Editing an antibody Fv against the putative regulator AlpA

The starting design was an antibody Fv modelled with loops from both chains over a helix and neighbouring strands of AlpA, a putative DNA-binding transcriptional regulator from Nocardiopsaceae (possibly just one domain of it). All structures and effects described here came from computer prediction, not from experiment.

Target: MNSATVPRVLDSGQEHTVPQPRHMQSLWSVQDAAAFLGLPVKTPYQWRYLETGPPSHRIGRHIRYDPAEVHSWVLQQP

Starting Fv: VH: QVQLKESGPGLVAPSQSLSITCTVSGLSLSDDEMNWVRQPPGKGLEWLGMIFSDGITLYNSTLKSRLSISKDNSKSQIFLKMNSLQTIDDARYYCVRLDEELDAFDYWGQGTLVTVSA VL: QAVVTQESALTTSPGETVTLTCRSSTGAVTNSNLANWVQEKPDHLFTGLIGATSNRLPGVPARFSGSLIGDKAALTITGAQTEDEAIYFCALWLSRQFVFGGGTKLTVL

This is the structural model for those sequences.
Amino acid sequence: MNSATVPRVLDSGQEHTVPQPRHMQSLWSVQDAAAFLGLPVKTPYQWRYLETGPPSHRIGRHIRYDPAEVHSWVLQQP
Amino acid sequence: QVQLKESGPGLVAPSQSLSITCTVSGLSLSDDEMNWVRQPPGKGLEWLGMIFSDGITLYNSTLKSRLSISKDNSKSQIFLKMNSLQTIDDARYYCVRLDEELDAFDYWGQGTLVTVSA
Amino acid sequence: QAVVTQESALTTSPGETVTLTCRSSTGAVTNSNLANWVQEKPDHLFTGLIGATSNRLPGVPARFSGSLIGDKAALTITGAQTEDEAIYFCALWLSRQFVFGGGTKLTVL
Repeated sequence: MNSATVPRVLDSGQEHTVPQPRHMQSLWSVQDAAAFLGLPVKTPYQWRYLETGPPSHRIGRHIRYDPAEVHSWVLQQP
Repeated sequence: QVQLKESGPGLVAPSQSLSITCTVSGLSLSDDEMNWVRQPPGKGLEWLGMIFSDGITLYNSTLKSRLSISKDNSKSQIFLKMNSLQTIDDARYYCVRLDEELDAFDYWGQGTLVTVSA
Repeated sequence: QAVVTQESALTTSPGETVTLTCRSSTGAVTNSNLANWVQEKPDHLFTGLIGATSNRLPGVPARFSGSLIGDKAALTITGAQTEDEAIYFCALWLSRQFVFGGGTKLTVL
């Protein structure tokens, strides 16, 4: 009877938190990713064929980017 | 309405060069990826190469030493040049659009037949 | 050089479900291989059907669907019609180029 509530236990030894589902960040469009990186919109479209760029995800007819994956990819660039 | 029309020489002598023009209407070449594909008589399709909206090109690795793809955005034309033709290059040559959002070959020209003979 | 393999011929009947497959010599086909399906009818009439494994192009009948089945790309025609008699090519993006399969001649009797 407690599925609707994330209990927070305040006993002395530790704070028991039920892990919450990770916040689902809004995925970026190709336009959003290009704008963030300061690149032309065509560049993220080309990455699949040039086999470069951050990981992308196809949702229906659209290519999307996870902002965290884009940020991680940036940090790995020389 | 989108239309792609190839125009080529028909006959080419052995060891000569092939030049084919694809004229495009209903599209902006500054926004689209264009491909060349050929089909020898009675055989399947072979991808030759592509040109991106910004002019970068990729080629079939077994043919790339003989191929050049270029375009003129102001004339809505894409060009295929192929050197050192032999009878194995007999084929119908097509220009084809790749839709970058769908990753799909959506528009095909009617093709132009090229025969290599003396 | 990668080779893409398709059934050479398949026969089906109107109303039946038929599945065409597309295998790569380099390994299992994944969504990153951007599988395309294209139909050829006489005389040299080519029509795009599917891109990126499962994206049906506008105007393509809903009976055509694309998927991955096991390690192959697949085109499924659910409720085949006589006008579906054609040659079907797949193409896979492999090592910075598209590679076409040999084509499958589908007969609908």

Binder residues are marked HC (heavy chain) or LC (light chain), unmarked residues belong to the target, and numbering runs sequentially along each chain. HC Phe52, HC Leu98, LC Leu34, LC Trp93 and LC Phe98 gathered around Tyr49 on the helix. HC Asp103 hydrogen-bonded to that tyrosine and formed salt bridges with Arg48 and Arg58, while CDR-L2 lay along Arg58 and Arg61, and CDR-L3 reached Leu50 and Glu51. Each step edited the best design so far, called the parent sequence.

The first step was LC W93Y, and with it the binder was predicted to outbind the parent sequence. The tryptophan had rested against Tyr49 and hydrogen-bonded to Glu51. Tyrosine kept the packing but bonded to the Tyr49 backbone instead, probably fixing the ring more precisely against the helix. HC Glu33 gained a salt bridge with Lys42 and LC Arg96 settled against Leu50, though HC Leu102 eased off Arg61. The edit was kept.

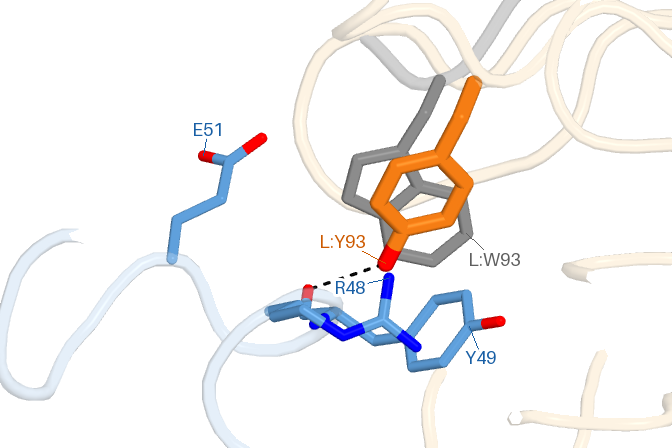
LC W93Y beside Arg48, Tyr49 and Glu51, with the old side chain gray, the new one orange and target residues blue. Only one of the repeated predictions is pictured each time, with dashes for its possible hydrogen bonds; the text goes by what most predictions agree on, which may be fewer bonds.

HC E101D came next and was a large setback for predicted binding. Glutamate had lain against Tyr45, hydrogen-bonded to it and made a backbone hydrogen bond with Arg58. Aspartate held only the bond to Tyr45, and LC Arg56 lost its backbone bond to Arg61. Since the charge was unchanged, the missing methylene likely mattered for reach and packing.

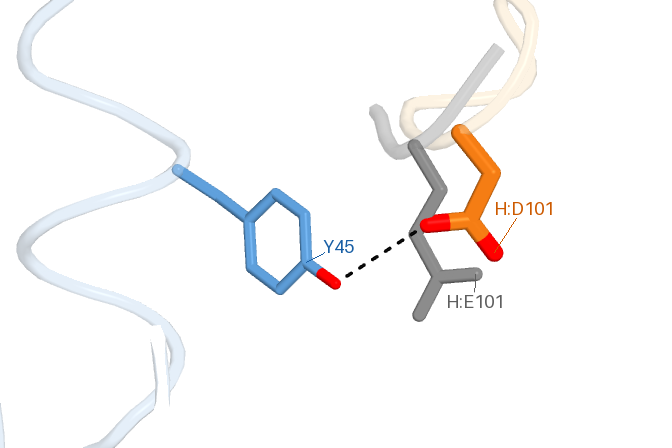
HC E101D beside Tyr45.

As a result of HC D54H + HC L102V + LC N55R, predicted affinity fell sharply. The model could no longer place the binder reliably. Previously HC Asp54 had hydrogen-bonded to Gln46, HC Leu102 had brushed Arg58 and Arg61, and LC Asn55 had leaned on Arg61. Another arginine there might have been repelled, but no edit could be singled out.

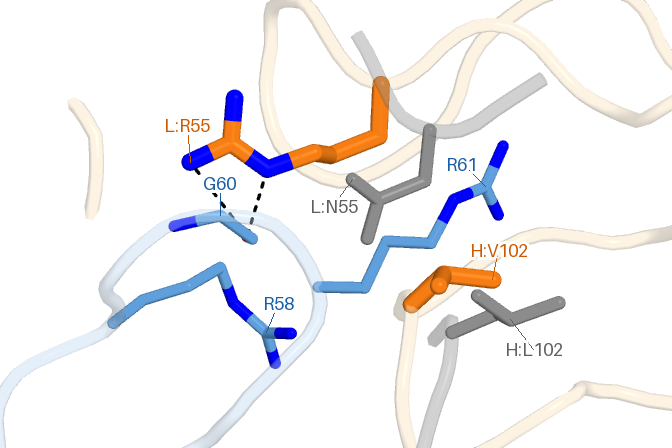
LC N55R and HC L102V near Arg58, Gly60 and Arg61.

When LC S95I was introduced, modelled binding declined steeply. Both side chains only grazed Glu51, so the local contact explained little. Elsewhere HC Leu58 picked up Tyr49, but the salt bridge from HC Glu33 to Lys42 and the packing of LC Arg96 on Leu50 disappeared. The bulky, branched isoleucine may have disturbed CDR-L3.

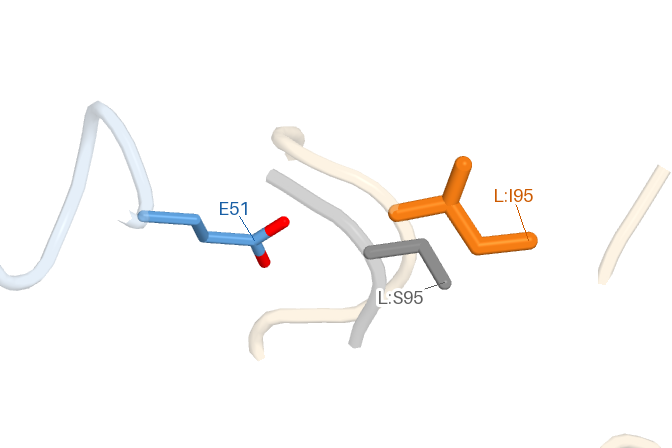
LC S95I beside Glu51.

With HC D54G + HC L102W + LC R56N, the binder was expected to fall far short of the parent sequence. The tryptophan did pack against Arg61, and HC Ser53 took up the hydrogen bond to Gln46 that glycine could not make. However, the backbone bond from LC position 56 to Arg61 was gone, and LC Arg96 left Leu50. The cost could not be divided among the edits.

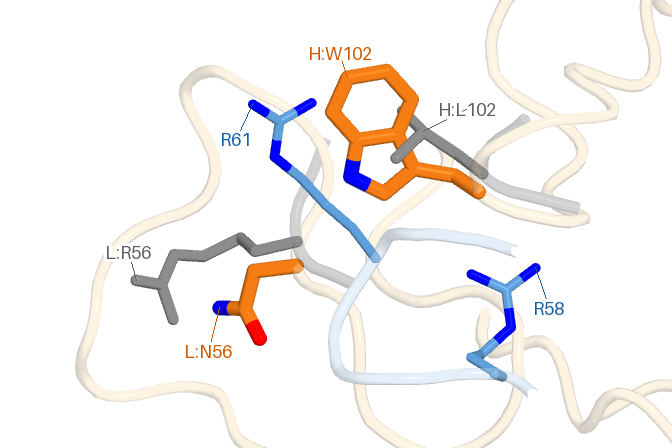
HC L102W and LC R56N near Arg58 and Arg61.

The following step, LC N55L, improved predicted binding. Asparagine had packed against Arg61 alone, whereas leucine lay against Arg58 as well. Arginine has a hydrocarbon stem beneath its charged tip, and a nonpolar side chain can cover it without burying polar groups of its own, which plausibly explained the gain. The leucine joined the parent sequence.

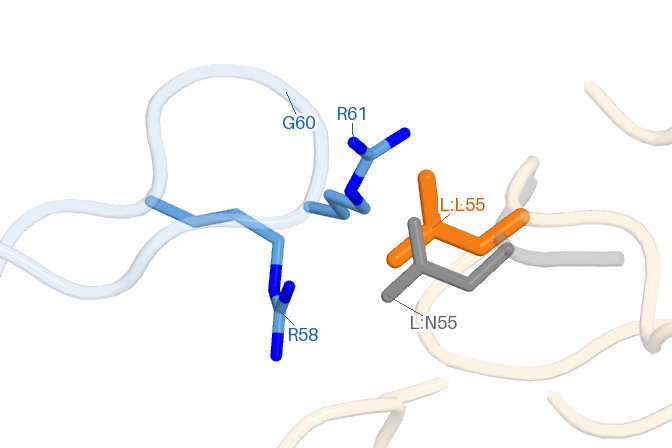
LC N55L among Arg58, Gly60 and Arg61.

HC L58I + HC E100Y + LC L55A lowered computed affinity by a wide margin. Isoleucine only skimmed Leu50, where leucine had packed, and alanine lost hold of the arginines. At HC position 100, tyrosine kept the Tyr45 contact and the backbone bond to Arg48, but exchanged glutamate's salt bridge with Lys42 for packing and no longer reached Tyr49. New contacts from HC Met50 to Tyr49 and HC Ser53 to Lys42 evidently did not compensate.

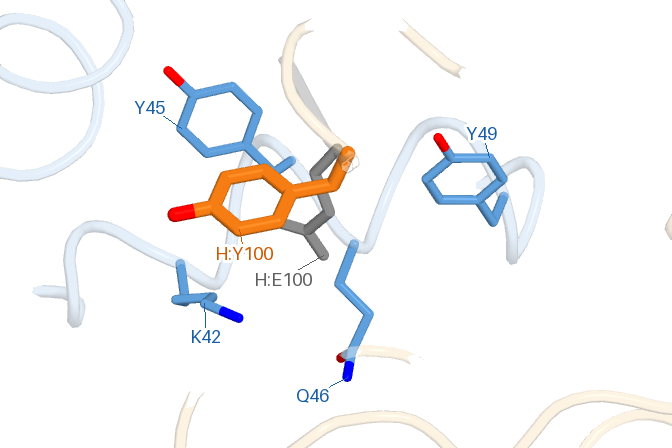
HC E100Y with Lys42, Tyr45, Gln46 and Tyr49.

Once HC L102K was introduced, predicted binding declined. Leucine had made only glancing contact with Arg58 and Arg61, while lysine put a positive charge close to Arg61, making repulsion a likely cause. HC Glu100 also slipped off Tyr49.

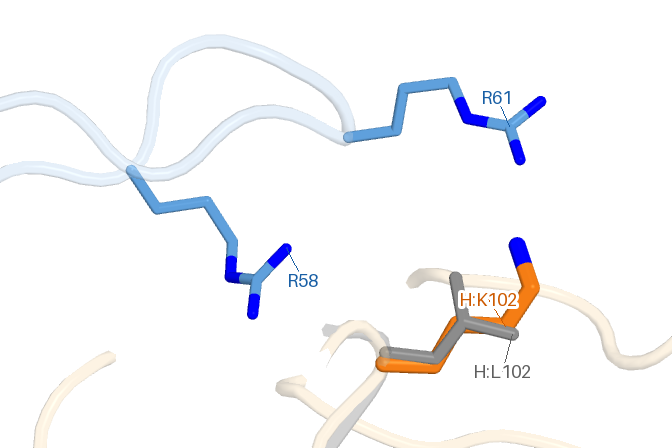
HC L102K near Arg58 and Arg61.

Carrying HC E100W, the binder was predicted to underperform the parent sequence. Tryptophan packed against Lys42 and Tyr45 and preserved the backbone bond to Arg48, but lacked glutamate's salt bridge and its contact with Tyr49. In these surroundings, the larger ring apparently did not repay those losses.

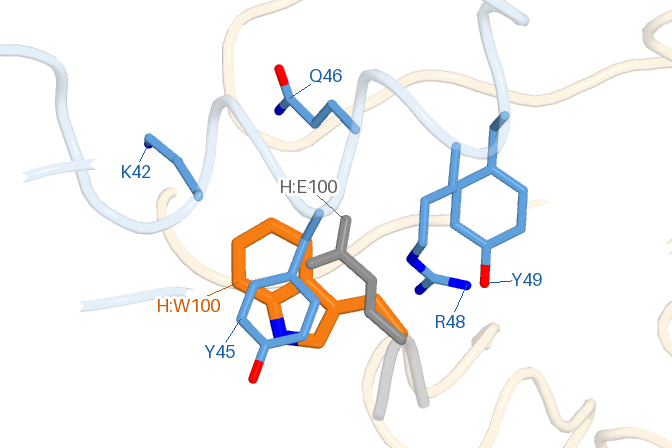
HC E100W with Lys42, Tyr45, Gln46, Arg48 and Tyr49.

HC S53R + LC S95G + LC F98M was a severe setback for modelled binding, leaving no dependable pose. HC Ser53 had been just within reach of Lys42, LC Ser95 had grazed Glu51, and LC Phe98 had packed against Tyr49. An arginine near lysine, a looser loop or the lost aromatic ring could each have contributed.

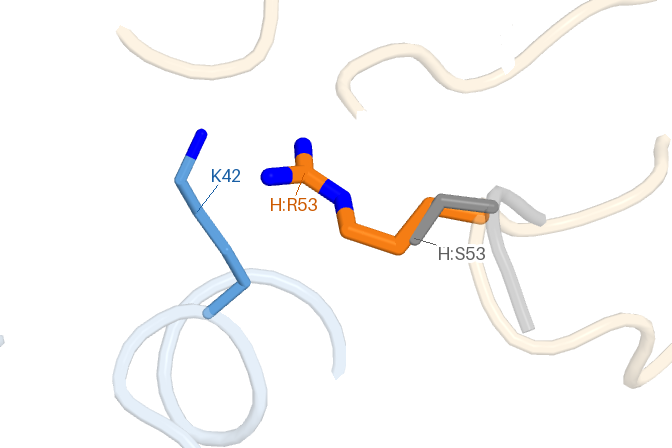
HC S53R beside Lys42.

As a result of LC Y93W, which restored the original residue, predicted affinity dropped heavily. Tryptophan recovered its hydrogen bond to Glu51 at the expense of the one to the Tyr49 backbone. HC Glu100 and LC Phe98 both came off Tyr49, and LC Arg96 came off Leu50, suggesting that tyrosine also helped the surrounding residues sit closely.

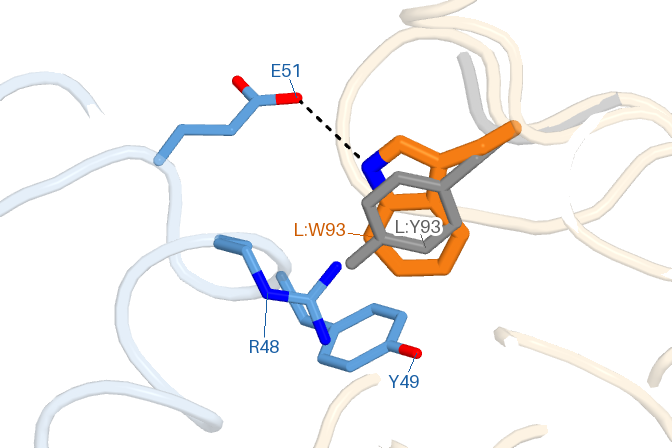
LC Y93W beside Arg48, Tyr49 and Glu51.

When HC D99T was introduced, computed binding weakened. Neither residue more than brushed Tyr49, yet nearby HC Glu101 lost both its hydrogen bond and its packing with Tyr45. The aspartate may have acted indirectly by holding CDR-H3 in shape.

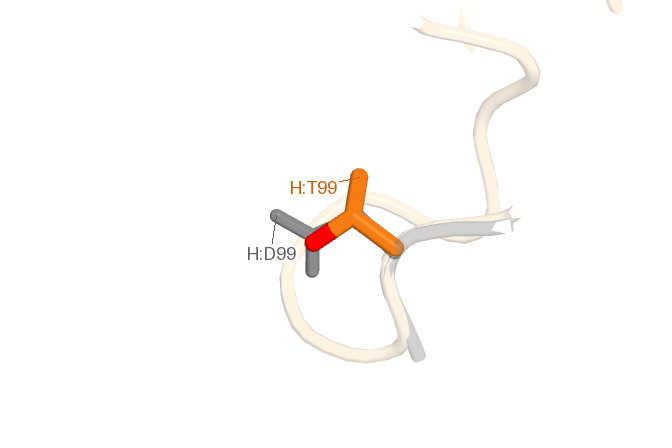
HC D99T, with no target residue near enough to be drawn.

With HC F52W + HC D99I + HC D103G, the binder was expected to do far worse than the parent sequence. No convincing placement emerged. The edits enlarged a ring that had fitted against Gln46, Tyr49 and Leu50, replaced the aspartate grazing Tyr49, and removed the carboxylate that engaged Arg48, Arg58 and Tyr49. That carboxylate was an obvious suspect, but it was never tested alone.

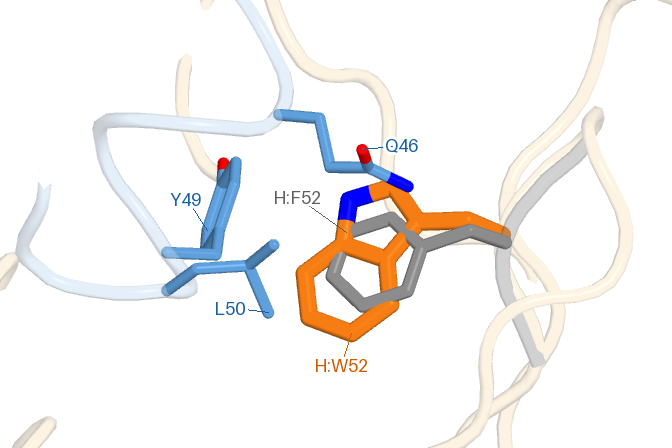
HC F52W near Gln46, Tyr49 and Leu50, with the variant laid onto the earlier design's pose.

LC L34A was a setback for predicted binding. Leucine had packed against Tyr49, and alanine kept no lasting contact with the target, presumably leaving a gap beside the ring.

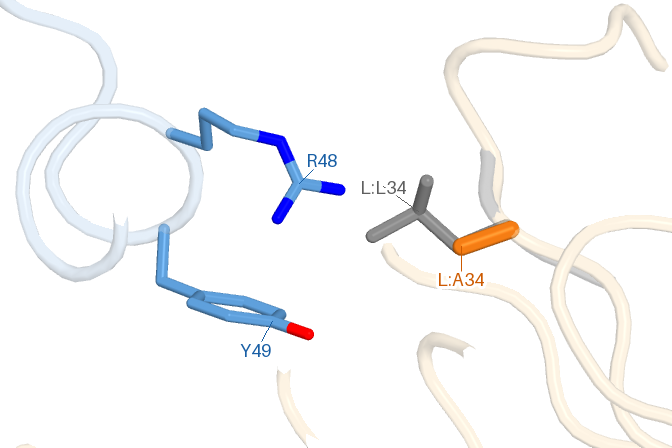
LC L34A near Arg48 and Tyr49.

LC R96I greatly reduced expected affinity. The variant could not be positioned with confidence. Arginine had packed against Leu50 and Glu51, holding the latter by a salt bridge and a backbone hydrogen bond. Short, uncharged isoleucine probably could not replace that combination of reach and charge.

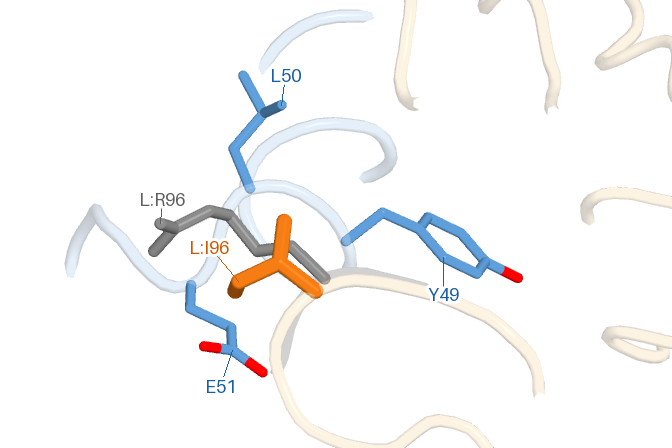
LC R96I near Tyr49, Leu50 and Glu51, with the variant laid onto the earlier design's pose.

When HC E33V + HC E100W + LC L34W was introduced, predicted binding improved. Both glutamates gave up their salt bridges with Lys42, and the valine made no consistent contact. HC Trp100, however, now spread across Lys42, Tyr45, Gln46 and Tyr49 while keeping the backbone bond to Arg48, and LC Trp34 covered Arg48 as well as Tyr49. HC Met50 also met Tyr49, although HC Phe52 left Leu50 and HC Asp31 lost a backbone bond to Lys42. Since HC E100W alone had been unfavorable, its companions either seated it better or outweighed its cost. All three were kept.

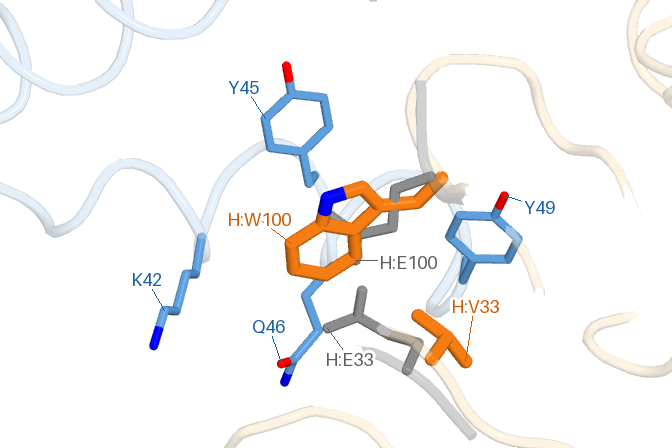
HC E100W and HC E33V with Lys42, Tyr45, Gln46 and Tyr49.

The best design overall therefore carried HC E33V + HC E100W + LC L34W + LC N55L + LC W93Y. It was predicted to bind far better than the start, with a confidently modelled interface.

Final Fv: VH: QVQLKESGPGLVAPSQSLSITCTVSGLSLSDDVMNWVRQPPGKGLEWLGMIFSDGITLYNSTLKSRLSISKDNSKSQIFLKMNSLQTIDDARYYCVRLDWELDAFDYWGQGTLVTVSA VL: QAVVTQESALTTSPGETVTLTCRSSTGAVTNSNWANWVQEKPDHLFTGLIGATSLRLPGVPARFSGSLIGDKAALTITGAQTEDEAIYFCALYLSRQFVFGGGTKLTVL

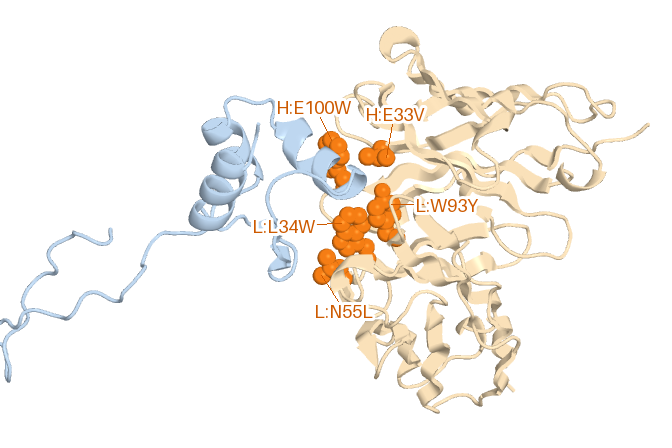
The final complex, with the target pale blue, the binder pale orange and side chains differing from the start as orange spheres.

The predictions favored enclosing Tyr49 in aromatic and nonpolar side chains, with tyrosine at LC 93 bonding to its backbone and a bulky residue at LC 34. Along the strands they favored leucine at LC 55 over Arg58 and Arg61. Polar support came from glutamate at HC 101 against Tyr45, aspartate at HC 99 behind it, and arginine at LC 96 against Glu51. Aspartate at HC 103 stayed paired with Arg48 and Arg58, though its individual worth was untested. They disfavored positive charge beside Arg61, isoleucine at LC 95, and shortening the side chains that reached Tyr45 or Tyr49. Salt bridges to Lys42 could be traded for broad tryptophan packing from HC 100, but that paid off only alongside the edits at HC 33 and LC 34.